The target is a ribosomal protein/NADH dehydrogenase domain-containing protein from Cafeteria roenbergensis.

Target sequence: MARGKTLFDVVFRMTNYGVESHVTRKCWLKHPGTFLRVTEVQPNPRDGMRGEISGVMRFRGRAAADEAPERIRSALKREWVLLWDSARNEVVVPQELKAMPQDVQDAWEVAYFAPAREASKAPGSEKVATVHTGARAISGTSAAFDERLAAGRAAVEAAADRA

Starting nanobody binder, numbered sequentially along its chain: QVQLQESGGGLVQAGGSLRLSCAASGSIDDIEMAGWYRQAPGKQREFVAISLGGITDYAGSVKGRFTISRDNAKNTVYLQMNSLEPEDTAVYYCNVDTGDDEYWGQGTQVTVSA

This is the structural model for those sequences.
């Protein structure tokens, strides 16, 4: 049986618990460019299948005005998929997206994957602290990948507005 | 099994206000994404508003006039619509995603007269 993955299933086996990586949910795929950047993972020492995960959400590339990390309440839903492995600097197109209509796939390409592949050509500065049994982004860390991703999306939007 | 029921639609003069409600029946936990869409006659359904985590967002045509909110204790999503214009006339649908399933309401008619 091919069950979906919880957010813990996705990140607990990744280098640095997947901190700084990008994930999305199956139900978010209809909103191209909607994802979570994982910023902190704290496994529960009494239950290795659970814990606290925080991150910055993007909806169609937009974040809340203060970009504050939020505790993720849906981490146990079995629908999380990886978009970018920060430690390996690897962009992943999920099989769930390949099953969507072509116009959704094309919109994801413009909103996320093309800029993400461009951003992944340069090494980013990824700084993660290991604290107790978890990991978190270091204060003032470069989200260099995210900055290049955002610049790429803004350039595409600016070009479309001039057309 | 979850069912969504919209209410609060009706006829209103331009410049008026309406508040739409979308109540979820049954056991629906962990609503991470809730939204409103609308469909005018002869047009495709279009995005109006979304609530995702700490993010709310709106279609440009309604930004500043419409506010999405929710009451998790009542499993209810709201759309406050102010400064209504005749162009807002449509059937309004609520939409809730819970990961594995997507739910849509049956729609409520909003008619804005000049």

All structures and binding effects described here are computed rather than measured.

The first variant carries p.Asp30Leu + p.Leu52His. Binder Asp30, in CDR1, rests against target Lys77, and binder Leu52, in CDR2, against target Trp28, Met57 and Phe59. After these edits, the binder is predicted to lose affinity relative to the starting design, which remains the incumbent. No reliable bound structure emerges. Histidine may be too polar for that hydrophobic patch, but either edit could be responsible.

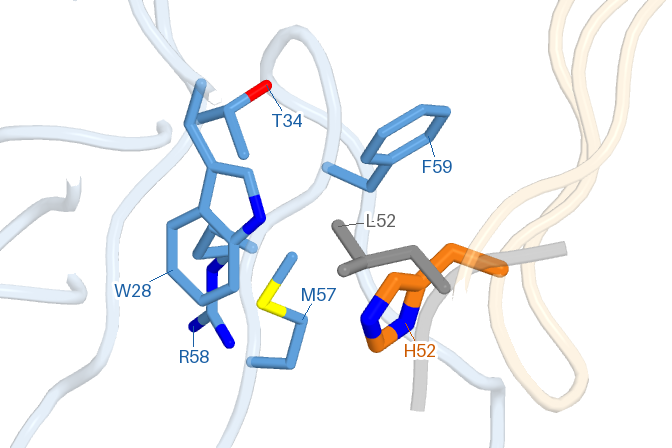
The p.Leu52His edit near target Trp28, Met57 and Phe59, with the old side chain gray, the new one orange and target residues blue. Each close-up shows one of several predicted models, with close polar atoms joined by dashes; the text counts only contacts that most of the models share.

The edit p.Gly53Tyr replaces a CDR2 glycine that only grazes target Met57 and Glu70. For this variant, we'd expect binding to be far stronger than the incumbent's, and it becomes the new incumbent. Tyrosine lies against target Met57, Glu70 and Ile72 and hydrogen-bonds to the Arg73 backbone. The binder shifts, and its Asp57 gains a salt bridge to target Arg60. Covering a partly nonpolar surface that glycine leaves open probably explains the gain.

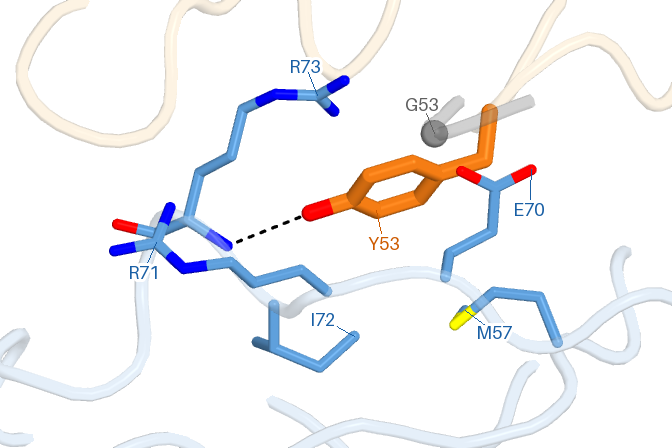
The p.Gly53Tyr edit with target Met57, Glu70, Ile72 and Arg73.

Next comes p.Glu32Asp + p.Gly99Leu. In CDR1, Glu32 forms a salt bridge with target Arg25 and a hydrogen bond with target Ser74; in CDR3, the Gly99 backbone hydrogen-bonds to target Lys77. For the binder carrying both edits, predicted association is disfavored relative to the incumbent. Aspartate keeps both partners, while leucine meets target Arg73 and Ser74 and gives up the backbone bond. This suggests that the loop benefits from glycine's flexibility, though neither edit is isolated.

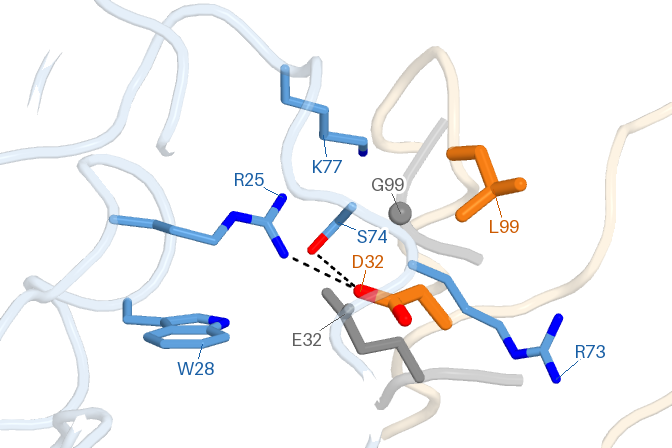
The edits p.Glu32Asp + p.Gly99Leu with target Arg25, Arg73, Ser74 and Lys77.

The pair p.Leu52Tyr + p.Tyr53Phe alters the leucine on target Trp28, Met57 and Phe59 and the tyrosine bonded to target Arg73. Introduced into the binder, it gives a computed affinity that is severely compromised. The complex cannot be placed with confidence. A ring at binder position 52 may crowd the patch, and losing the hydroxyl at 53 may add to the cost.

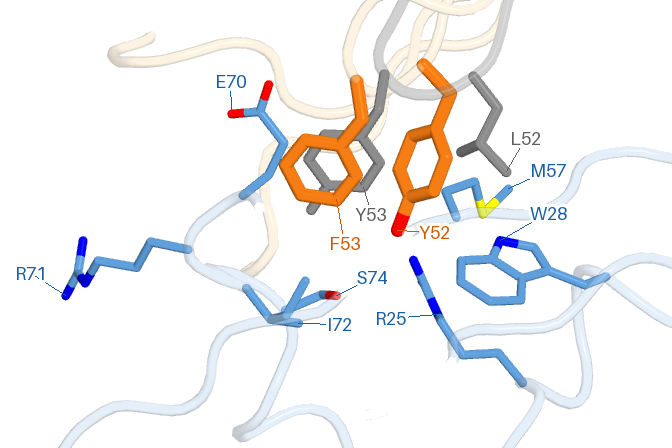
The edits p.Leu52Tyr + p.Tyr53Phe with target Trp28, Met57, Glu70 and Ile72.

The edit p.Glu102Ala removes a CDR3 carboxylate that, in the incumbent, just brushes target Lys30. After this edit, the binder is predicted to show about the same affinity, so the incumbent stays. Alanine makes no lasting target contact, and the glutamate seems to contribute little in this arrangement.

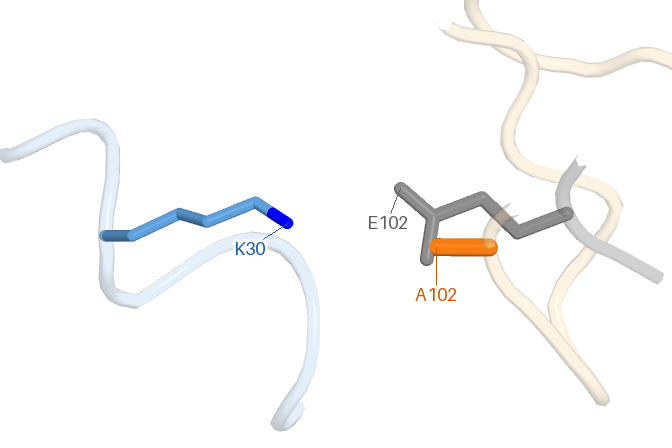
The p.Glu102Ala edit beside target Lys30.

With p.Leu52Met + p.Tyr53His, the residues replaced together cover target Trp28, Met57, Phe59, Glu70 and Ile72. We'd expect binding on par with the incumbent's, and the edits are not kept. In a shifted complex, methionine retains leucine's partners and adds target Thr34, while histidine touches target Met57 and hydrogen-bonds to Glu70. Each appears to do much of its predecessor's job.

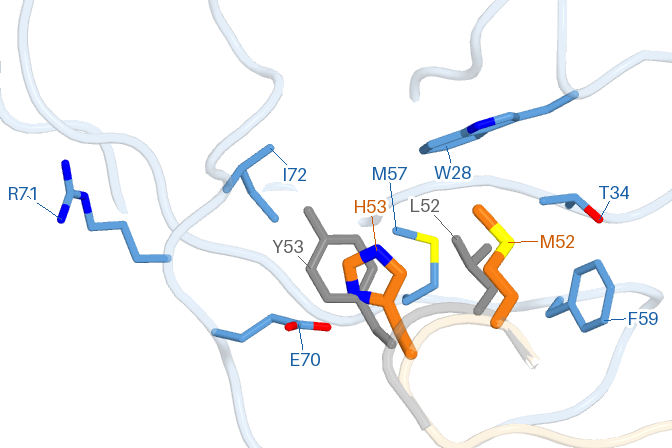
The edits p.Leu52Met + p.Tyr53His with target Trp28, Thr34, Met57, Phe59 and Glu70.

In p.Asp30Thr + p.Leu52Gln, the outgoing aspartate now forms a salt bridge with target Arg73, and the leucine still occupies the hydrophobic patch. For this binder, modelled association is strongly disfavored relative to the incumbent. There is no dependable structure to inspect. Burying a polar amide and removing a charge pair are both plausible costs.

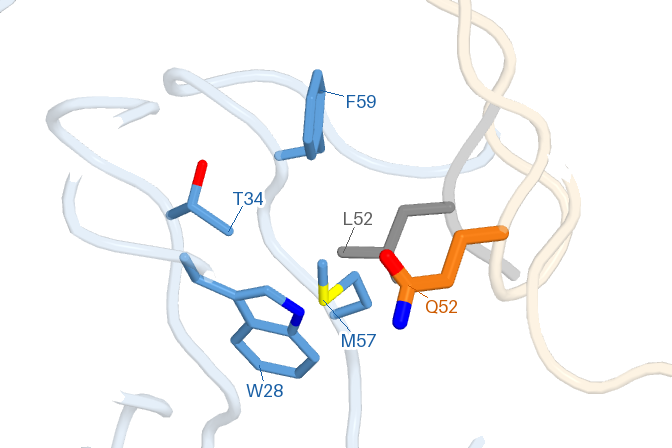
The p.Leu52Gln edit with target Trp28, Thr34, Met57 and Phe59.

The edit p.Leu52Arg changes only the leucine against target Trp28, Met57 and Phe59. It gives a predicted affinity that is compromised. Arginine reaches target Glu70 for a salt bridge but leaves Trp28, and as the binder moves, its Glu32 loses target Arg25 and Ser74. The new charge pair apparently cannot repay those losses.

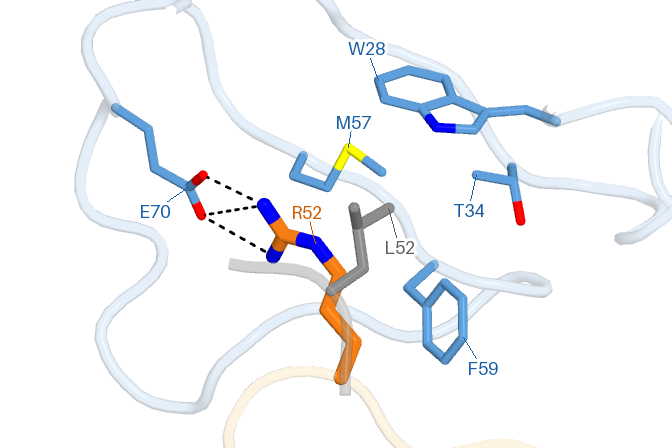
The p.Leu52Arg edit with target Trp28, Met57, Phe59 and Glu70.

The variant p.Leu52Ile + p.Asp97Ser changes the same leucine and a CDR3 aspartate in marginal contact with target Arg25 and Cys27. After these edits, the binder shows approximate parity in computed affinity, and the incumbent is retained. Isoleucine keeps target Trp28, Met57 and Phe59, while serine has no consistent partner. The patch seems to accept nonpolar side chains of about leucine's size.

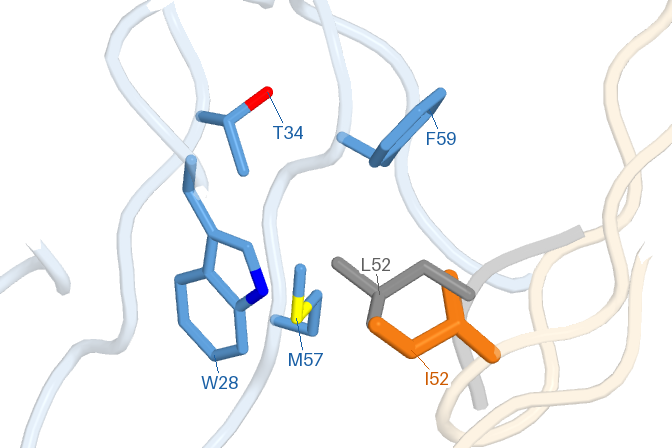
The p.Leu52Ile edit with target Trp28, Met57 and Phe59.

The pair p.Glu32Asp + p.Asp57Phe shortens the glutamate bonded to target Arg25 and Ser74 and replaces a CDR2 aspartate that touches target Phe59 and Arg62 and pairs with Arg60. We'd expect binding to be stronger than the incumbent's, and both edits are carried forward. Binder Asp32 keeps the same partners. The complex rearranges, with phenylalanine nestled among target Met57, Arg58, Phe59, Arg62, Ala63 and Ala64. That broad packing could outweigh the lost salt bridge, although this comparison does not separate the edits.

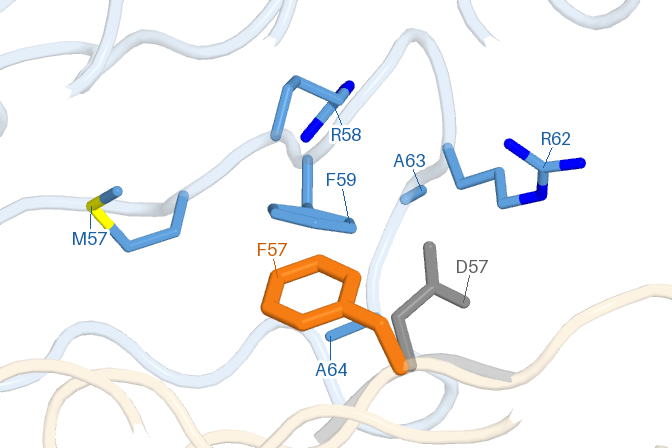
The p.Asp57Phe edit with target Met57, Phe59, Arg62 and Ala64, the old binder overlaid on the new pose.

In p.Tyr53Met + p.Ile55Ser, the outgoing tyrosine now contacts target Trp28, Met57 and Ile72 and hydrogen-bonds to Arg25 and Ser74; the CDR2 isoleucine leans on target Met57 and Glu70. For the binder carrying these edits, predicted association is favored over the incumbent, which it replaces. Methionine fits against target Trp28, Met57, Glu70 and Ile72, while binder Ser55 and the Gly54 backbone hydrogen-bond to target Glu70. Flexible nonpolar packing and polar partners for the carboxylate may act together.

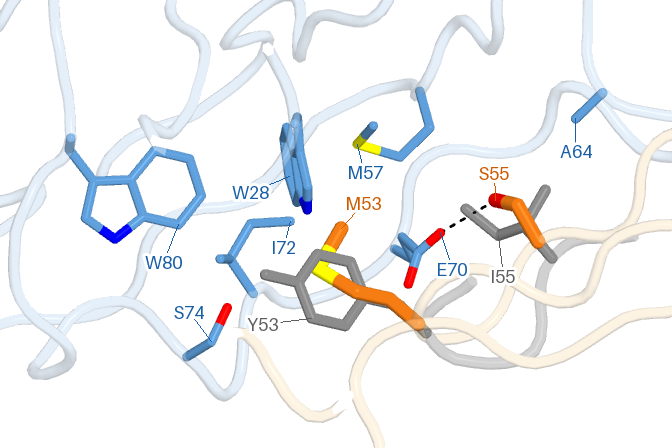
The edits p.Tyr53Met + p.Ile55Ser with target Trp28, Met57, Glu70 and Ile72.

The pair p.Thr56Val + p.Phe57Tyr alters a threonine bonded backbone to backbone with target Ala65, along with the broadly packed phenylalanine. Introduced into the binder, it gives a modelled affinity that is reduced. Valine lacks that bond and only skims target Ala64 and Ala65, and tyrosine loses target Met57 and Arg58. Either edit might unseat this stretch of CDR2.

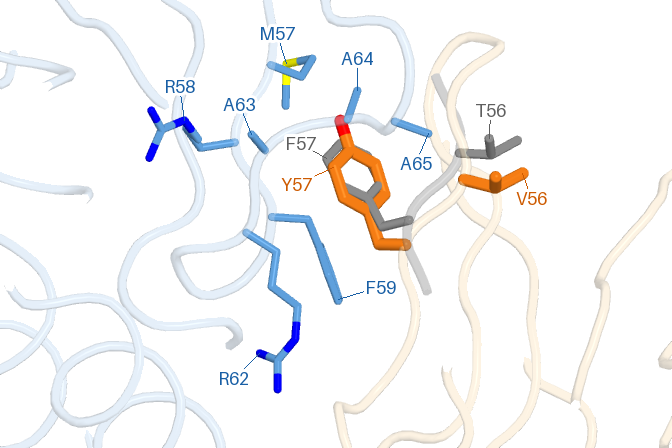
The edits p.Thr56Val + p.Phe57Tyr with target Met57, Arg58, Phe59, Ala64 and Ala65.

The edit p.Phe57Asp restores the starting residue in place of the ring lying along target Met57 to Phe59 and Arg62 to Ala64. After it, the binder is predicted to show a large loss in affinity. Aspartate touches target Phe59 and forms a salt bridge with Arg62, but the binder shifts, and its Met33 and framework Phe47 leave target Phe59. This isolates the value of binder Phe57, which probably also supports its neighbors' packing.

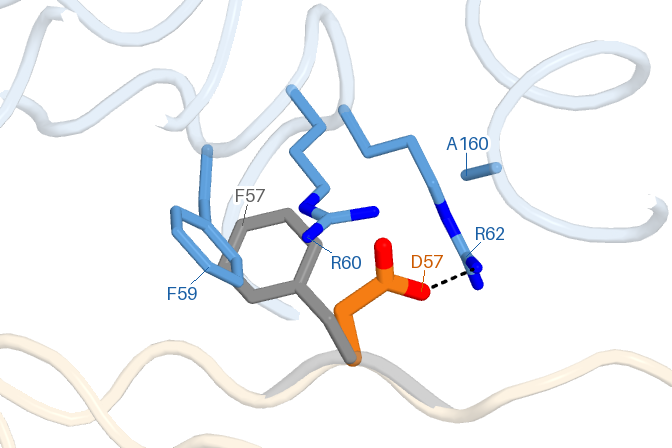
The p.Phe57Asp edit with target Phe59, Arg60 and Arg62, the old binder overlaid on the new pose.

The variant p.Ser55Asn + p.Phe57Asp replaces that ring and the serine bonded to target Glu70. We'd expect binding to be far weaker than the incumbent's. In the displaced complex, asparagine meets target Phe59 instead of Glu70, and aspartate pairs with target Arg60. Losing the ring may be explanation enough, so asparagine's own effect is unclear.

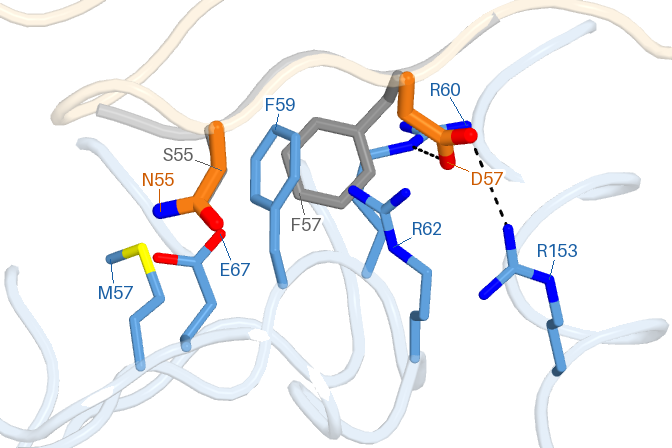
The edits p.Ser55Asn + p.Phe57Asp with target Phe59, Arg60 and Arg62, the old binder overlaid on the new pose.

With p.Phe57Glu + p.Gly99Arg, the same ring changes alongside a CDR3 glycine now in slight contact with target Cys27. For this binder, computed association is heavily disfavored relative to the incumbent. No trustworthy complex results. Glutamate plausibly shares aspartate's inability to replace the ring's packing, though arginine may contribute.

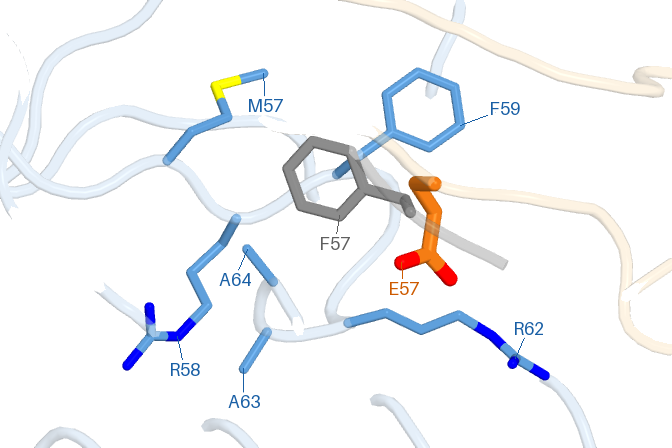
The p.Phe57Glu edit with target Met57, Arg58, Phe59 and Arg62.

The pair p.Met53Phe + p.Phe57Asp replaces the methionine on target Trp28, Met57, Glu70 and Ile72, and again the ring beside target Phe59. It gives a predicted affinity that is greatly compromised. Binder Phe53 keeps only target Trp28 and Met57, binder Asp57 pairs with target Arg62, and binder Ser55 loses its hydrogen bond. A ring at 53 apparently cannot stand in for one at 57.

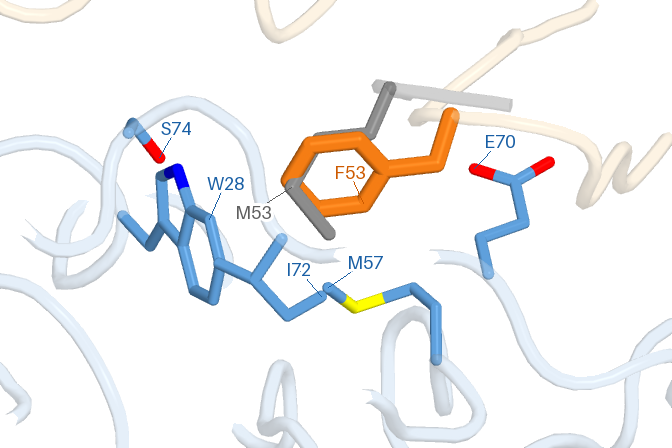
The p.Met53Phe edit with target Trp28, Met57, Glu70 and Ile72.

The best design overall carries p.Glu32Asp + p.Gly53Met + p.Ile55Ser + p.Asp57Phe. Its interface is modelled with confidence, and its predicted binding is far stronger than the starting design's.

Final sequence: QVQLQESGGGLVQAGGSLRLSCAASGSIDDIDMAGWYRQAPGKQREFVAISLMGSTFYAGSVKGRFTISRDNAKNTVYLQMNSLEPEDTAVYYCNVDTGDDEYWGQGTQVTVSA

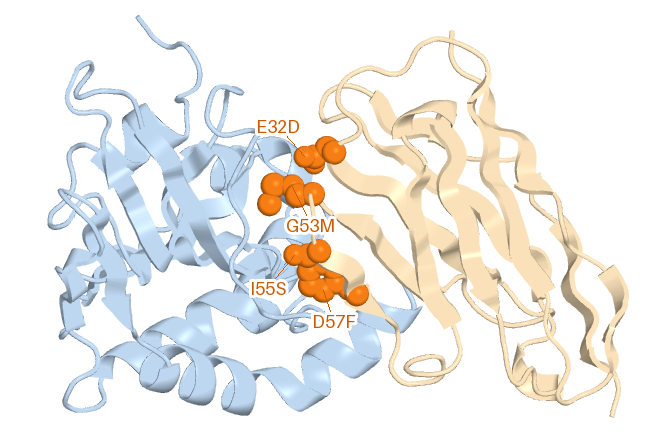
The whole final complex, with the target pale blue, the binder pale orange and side chains that differ from the start as orange spheres.

Against this target, the predictions favor an interface carried by CDR2. Binder position 57 is best served by phenylalanine, packed along target Met57 to Phe59 and Arg62 to Ala64. Position 52 suits leucine, with isoleucine or methionine tolerated, against target Trp28 and Met57. Position 53 benefits from a side chain that covers the adjoining surface, best of all methionine combined with Ser55, which hydrogen-bonds to target Glu70. Around this core, binder Met33, Phe47 and Ile50 gather on target Phe59, and an acidic residue at 32 pairs with target Arg25. Binder Asp97 and Glu102 pair with target Lys30, although each was replaceable in an earlier incumbent.

The predictions disfavor acidic residues at binder position 57, despite the target arginines nearby, and arginine at 52. On the less direct evidence of paired edits, they also discourage polar or aromatic residues at 52, large residues at 99, and valine at 56 with tyrosine at 57. In the core of this site, they consistently favor close nonpolar packing over a salt bridge gained at its expense.